The surface this binder covers is built from two stretches of a phage tail assembly protein from Sphingomonadaceae. One offers a loop with backbone groups available for hydrogen bonding. The other is a C-terminal helix that mixes hydrophobic side chains with arginines. An 86-residue minibinder lies across them, mainly with its third and fourth helices. All structures and binding effects here come from computation rather than measurement.

Target sequence: MELNDQMPSVDDLPEEMVITFRKLLTLGEISYDQIVLREPTALQVTQWDKLSGVEADIVAVSIVSGIPKPAVEKLPIRDLIKASRFIASFLG

Starting binder sequence: SKKEIIEEIAEFIKELIEALEETGDMEEVRERLKEALEKLKKYKDAEFGFVKSRIKKAINSENVENMMADLETFVFGIEFIIEEMD

Computed backbone of the complex, before any changes:
Amino acid sequence: MELNDQMPSVDDLPEEMVITFRKLLTLGEISYDQIVLREPTALQVTQWDKLSGVEADIVAVSIVSGIPKPAVEKLPIRDLIKASRFIASFLG
Amino acid sequence: SKKEIIEEIAEFIKELIEALEETGDMEEVRERLKEALEKLKKYKDAEFGFVKSRIKKAINSENVENMMADLETFVFGIEFIIEEMD
């Protein structure tokens, strides 16, 4: 990440993004009714910066949201892309 | 003109995908991506944050398969942005 590519002001981006599911996202005994995303930390970014494509998007969303990867893999593609785009907007 | 710039970026990335499929020349694609990134440094809007982030991601791809995957998801993401600007 370049030093000059810091996130725009708070007014330009929300502090968090919430995606609420119409149907519960279920993994074993645990169910998720939403994803909550915030700006990633540098440590979090290191966990997916070597991955590519959809795999990178899935892992990034999992790490930032705290939702296990197998559950994130069940997301509709449009929700995954919206979530991944929000995360990426901080890294430009 | 923001929408027009983003549309031009989408077309540019699609051309890079075609070139990479034909030649496998990652270095040429990286060079073109770096030039684009330099031209985009002046734009600070949130949409350009995503765009610049994905250009950097593709520059740093480890192999042709990874670079192709990164460029393809990049185009997909841009198309969502373009839809939202209408």

Each candidate is made from, and compared with, the working design: the best so far, initially the starting binder.

Q: What do E28A in binder helix 2 and D70N in helix 4 do?

A: Predicted affinity falls sharply, and the candidate cannot be placed reliably. Binder E28 has no steady target contact, whereas D70 hydrogen bonds to target S52 and the G53 backbone. Asparagine keeps the shape but loses the charge, which may weaken those bonds.

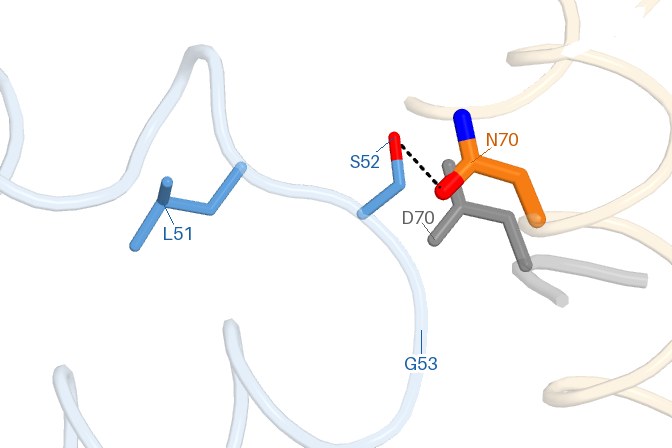
D70N beside target L51, S52 and G53, with the old side chain gray, the new one orange and target residues blue. In every panel, a dashed line is a polar contact in that particular model; the description keeps to bonds found in a majority of the models.

Q: What about D70L with G77E, both in helix 4?

A: Predicted affinity drops steeply, leaving no convincing pose. Leucine cannot make the side-chain hydrogen bonds of binder D70. Binder G77 only grazes target I81 and R85, and glutamate may crowd that space. Either edit could be responsible.

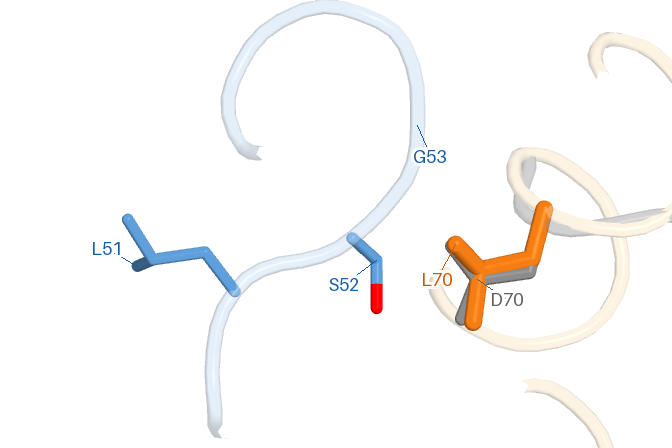
D70L laid onto the earlier design's pose, near target L51, S52 and G53.

Q: How does pairing N66K with D70N in helix 4 fare?

A: Predicted affinity falls, and the placement is uncertain. In the working design, N66 and D70 both rest against target S52. Every replacement of D70 so far accompanies a loss, suggesting that this loop favors aspartate, though none is tested alone.

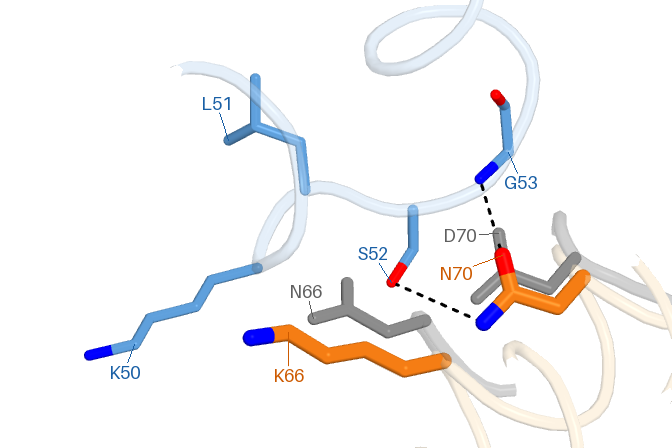
D70N and N66K beside target K50, L51, S52 and G53.

Q: What follows from K57Y in helix 3 and F76L in helix 4?

A: A large fall in predicted affinity, with no dependable pose. Binder K57 hydrogen bonds to the backbone of target D49 and L51, which a rigid tyrosine may be unable to reproduce. Leucine also shrinks the side chain lying on target I77 and I81, so the cause is unresolved.

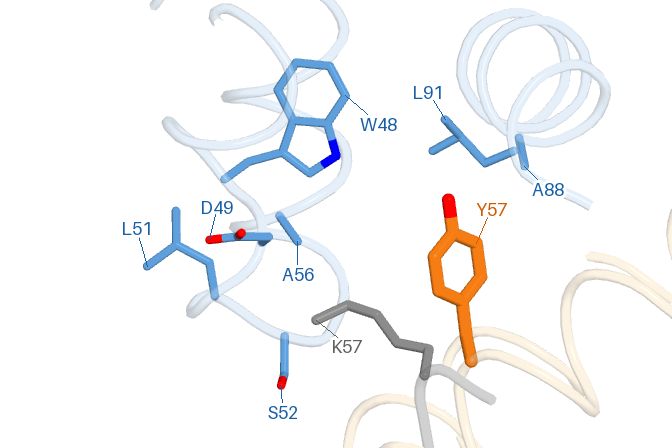
K57Y among target residues including W48, D49, L51 and S52.

Q: What happens with R54K in helix 3 and E84Y in helix 4?

A: Predicted affinity falls a long way, and no clear pose emerges. Binder R54 forms a salt bridge with target D57 and a hydrogen bond to target S84, while binder E84 pairs with target R85. Lysine has fewer hydrogen-bonding groups than arginine, and tyrosine lacks glutamate's charge, so both links may suffer.

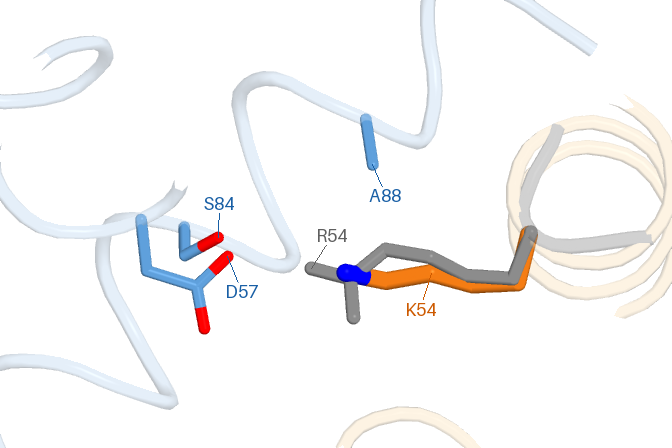
R54K laid onto the earlier design's pose, near target D57, S84 and A88.

Q: How do G49D and K56R, both in helix 3, fare?

A: Predicted affinity rises, and both edits enter the working design. Binder G49 only brushes the target, but the new aspartate rests against target S89. Arginine keeps lysine's hydrogen bond to the backbone of target G92. The added contact may explain the gain, though the edits are not separated.

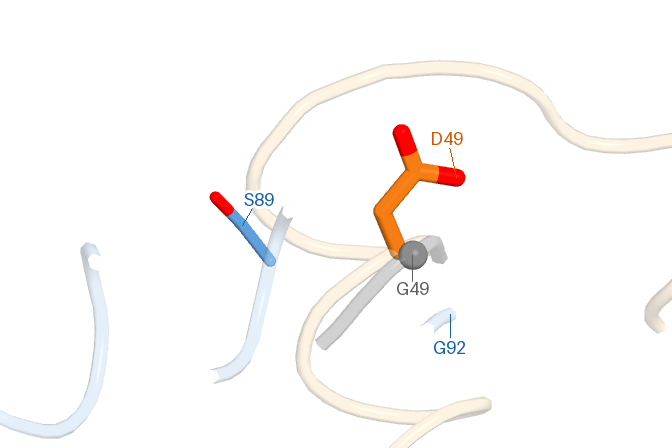
G49D beside target S89 and G92.

Q: What about F80H and I81T in helix 4?

A: Predicted affinity falls heavily, with no trustworthy placement. Binder F80 lies against target R78 and I81, and the binder's own I81 against target R85. Both replacements are more polar, and probably cover the isoleucine and the arginines' hydrocarbon stems less well.

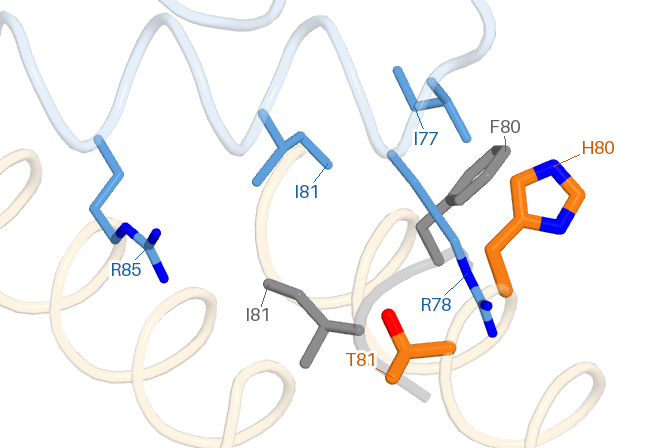
F80H and I81T beside target I77, R78, I81 and R85.

Q: What do F50M and S53R do in helix 3?

A: They lower predicted affinity greatly and leave the pose unresolved. Binder F50 covers target R85 and A88, while S53 sits against target A88 and L91. Methionine gives up the flat ring, and arginine may be too large for serine's place.

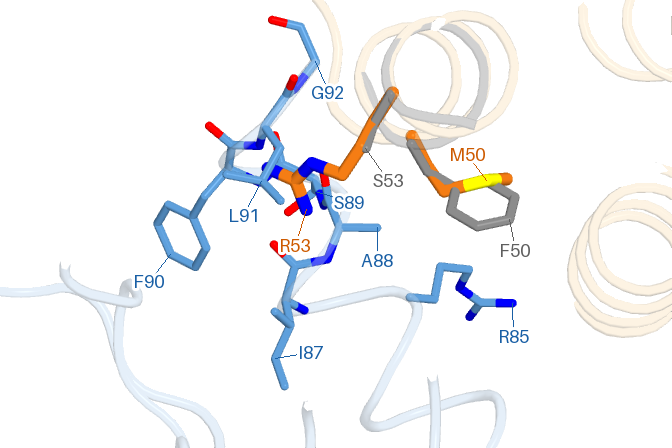
S53R and F50M laid onto the earlier design's pose, near target residues including R85, A88 and L91.

Q: And A46Q with S53A, in the same helix?

A: Predicted affinity rises, and the working design takes both. Alanine loses serine's hydrogen bond to the target A88 backbone but stays against A88 and L91, a hydrophobic patch that may suit a methyl group. Binder Q46 lightly touches target F86 as well as S89, which A46 already grazed. Neither edit earns the credit alone.

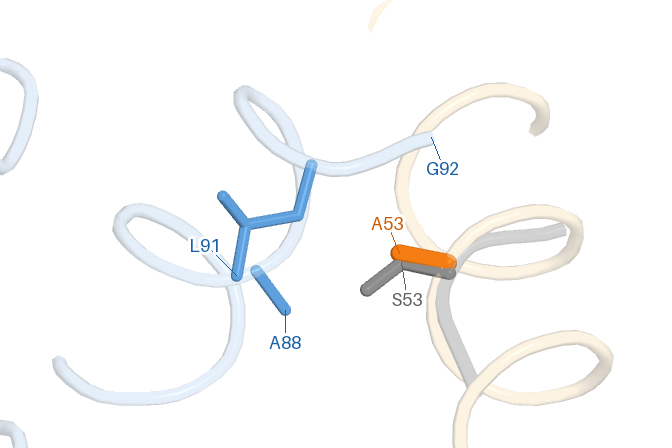
S53A beside target A88, L91 and G92.

Q: What comes of F76L and I81A in helix 4?

A: Predicted affinity goes up, and both edits are carried forward. Binder L76 keeps contact with target I81 but gives up I77, binder A81 still meets target R85, and binder F50 loses its contact with target A88. These contacts do not explain the gain. The result does make K57Y the likelier cause of the earlier loss involving F76L.

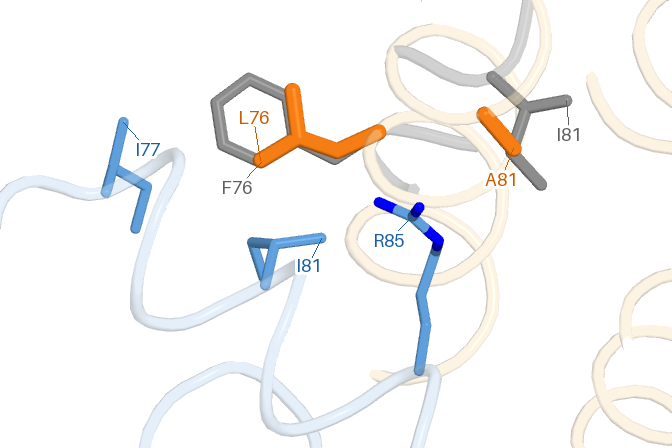
F76L and I81A beside target I77, I81 and R85.

Q: How does helix 3 respond to F50L and R56E?

A: Predicted affinity plunges, and the candidate has no reliable pose. Binder F50 now lies on target R85 and S89, and R56 just brushes target L91 and G92. Losing the ring could matter, as could placing a negative charge near the target's C-terminus.

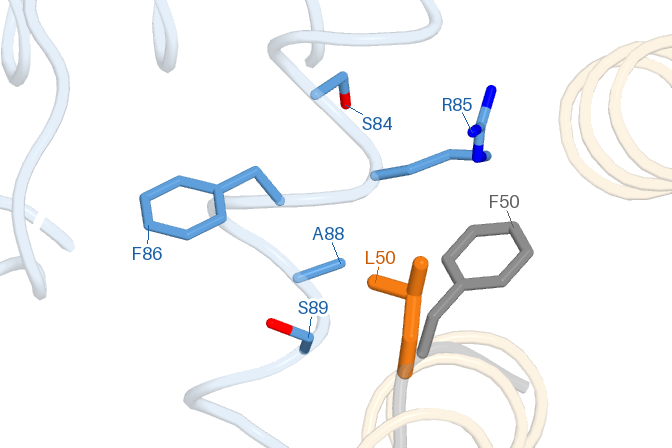
F50L laid onto the earlier design's pose, near target residues including R85, A88 and S89.

Q: What about E28A in helix 2 with F50Y in helix 3?

A: Predicted affinity holds about level, so the working design stays. Tyrosine keeps the ring on target R85 and S89 and adds A88, while binder T73 trades packing on target V54 for a hydrogen bond to its backbone. Binder position 28 still makes no steady contact, which points toward D70N as the trouble in the first candidate.

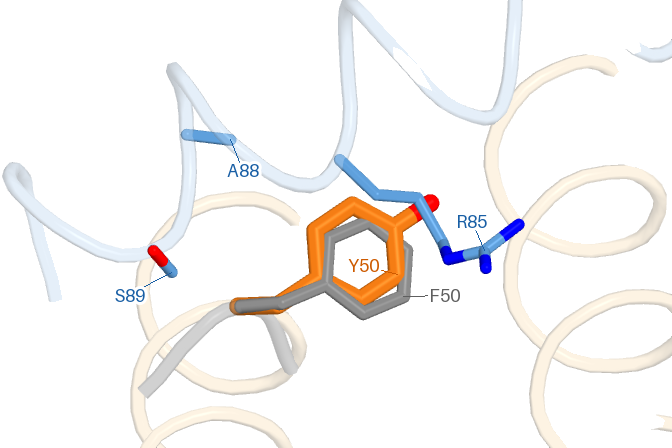
F50Y beside target R85, A88 and S89.

Q: What if F50Y comes with A81N in helix 4?

A: Predicted affinity falls. Tyrosine makes the same contacts as before, and target R85 gains a hydrogen bond from binder N81 and a salt bridge from binder E47. Binder Q46 shifts from target L13 to S89. The comparison implicates asparagine, perhaps because its new bond does not repay the cost of shedding water.

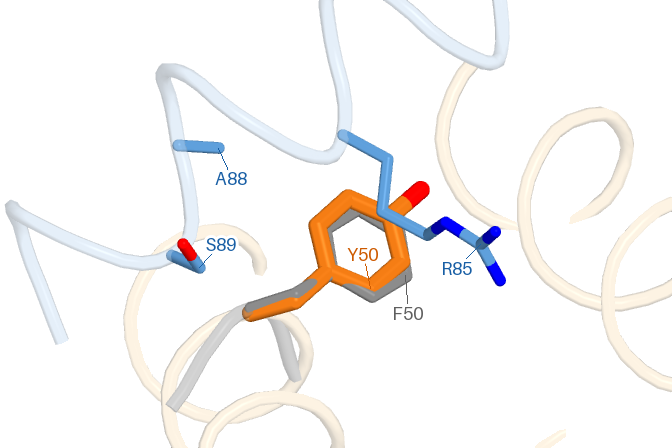
F50Y with target R85, A88 and S89.

Q: And if F50Y comes with E84D in helix 4?

A: Predicted affinity is essentially unchanged, and neither edit is kept. Tyrosine again covers target R85, A88 and S89, and the shorter aspartate still forms the salt bridge to R85, suggesting that charge matters more than length here. Binder R54 loses its hydrogen bond to target S84 without an evident net cost.

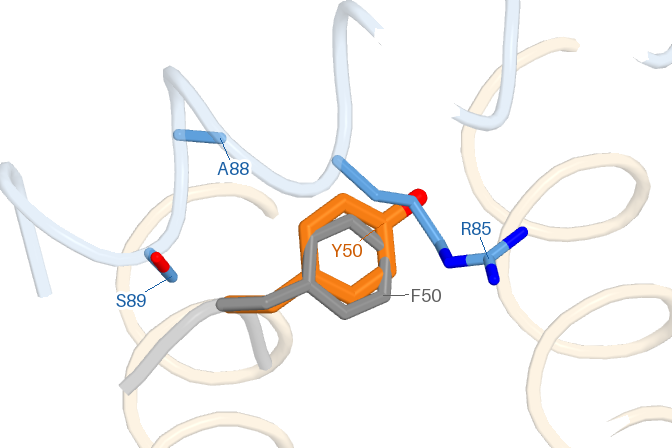
F50Y near target R85, A88 and S89.

Q: What do N66A and I78L do in helix 4?

A: Predicted affinity stays about the same, and the working design stands. Alanine only skims target S52, where asparagine rested, and binder position 78 has no steady contact either way. Binder D70 loses its hydrogen bond to target S52, and binder A81 its contact with target R85, so those particular interactions appear dispensable.

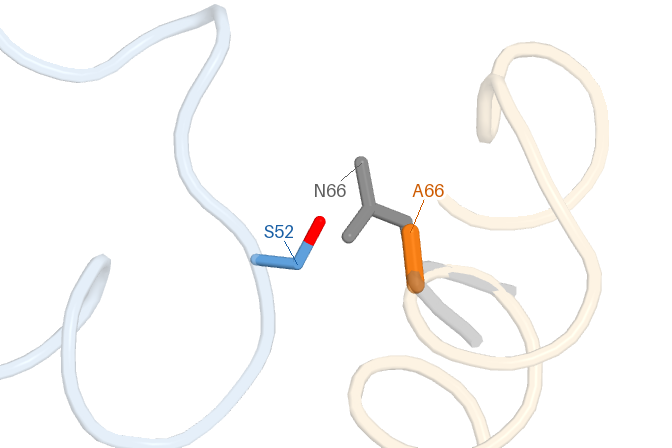
N66A beside target S52.

Q: How do A53F and R54V in helix 3 fare?

A: There is a steep fall in predicted affinity and no credible pose. Phenylalanine may overfill alanine's space against target A88 and L91, echoing the candidate with arginine there. Valine cannot replace binder R54's polar links to target D57 and S84.

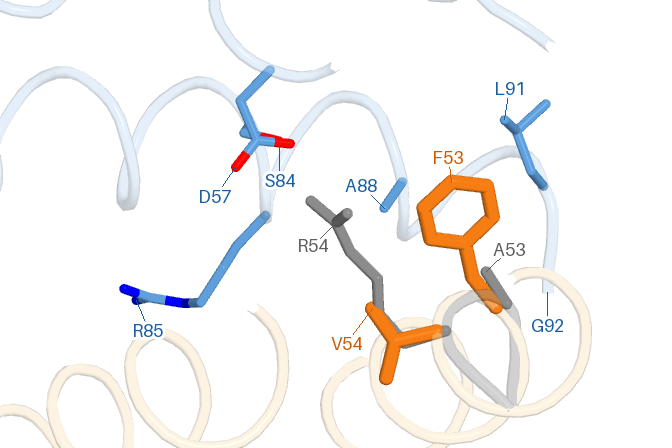
A53F and R54V laid onto the earlier design's pose, near target residues including D57, S84, A88 and L91.

Q: What about K44E, in the loop before helix 3, with F50L?

A: Predicted affinity falls sharply. Binder K44 touches target V10, whereas glutamate makes no steady contact. Leucine reaches target R85, A88 and S89, but binder D49, K52 and A53 lose their packing on target S89, G92 and A88, respectively. New links from binder E47 to target R85 and binder R56 to target G92 apparently do not compensate. Both F50L candidates fare badly, suggesting that the ring helps seat helix 3.

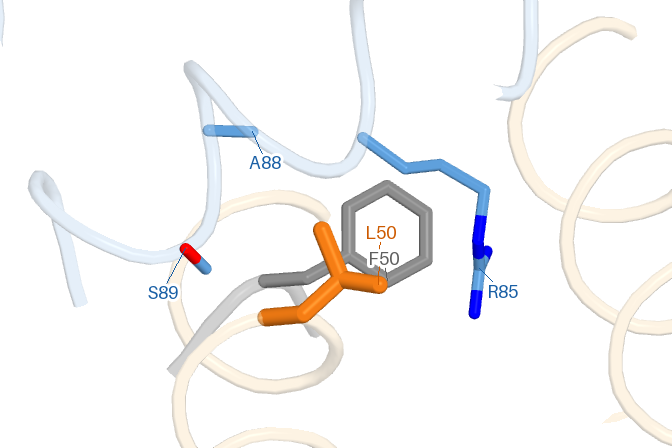
F50L beside target R85, A88 and S89.

The best design overall carries A46Q, G49D, S53A, K56R, F76L and I81A. Its predicted affinity is far above the starting binder's, and its interface is modelled with confidence.

Final binder sequence: SKKEIIEEIAEFIKELIEALEETGDMEEVRERLKEALEKLKKYKDQEFDFVKARIRKAINSENVENMMADLETFVLGIEFAIEEMD

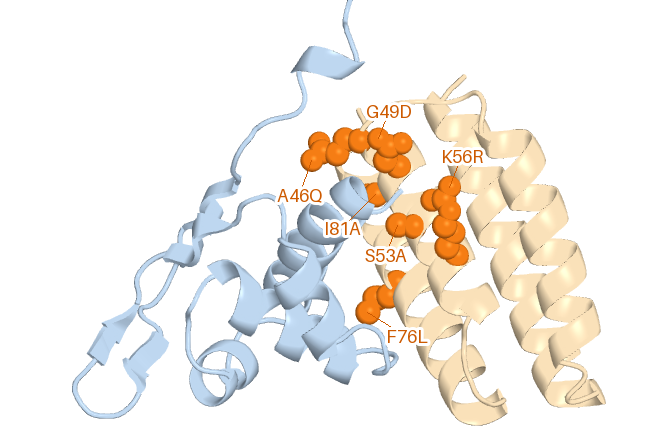
The whole final complex, with the target pale blue, the binder pale orange and side chains that differ from the start as orange spheres.

Along the target's C-terminal helix, the predictions favor nonpolar side chains of the appropriate size: an aromatic ring at binder position 50 over target R85 and S89, a small residue at 53 against target A88 and L91, leucine at 76 and phenylalanine at 80 over target I81, and alanine at 81 beside target R85. Binder Q46, D49 and R56 belong to favored pairs of edits, though their separate contributions are unknown.

Around that patch, the predictions favor charged partners. Binder R54 pairs with target D57, binder K57 and D70 hydrogen bond to the target loop's backbone, and an acid of either length at binder position 84 meets target R85. The final model also pairs binder E62 with target K50 and binder E83 with target R78. Judging from paired edits, the binder changes to avoid are bulk at 53, leucine at 50, polar residues at 80 and 81, and replacement of R54, K57 or D70.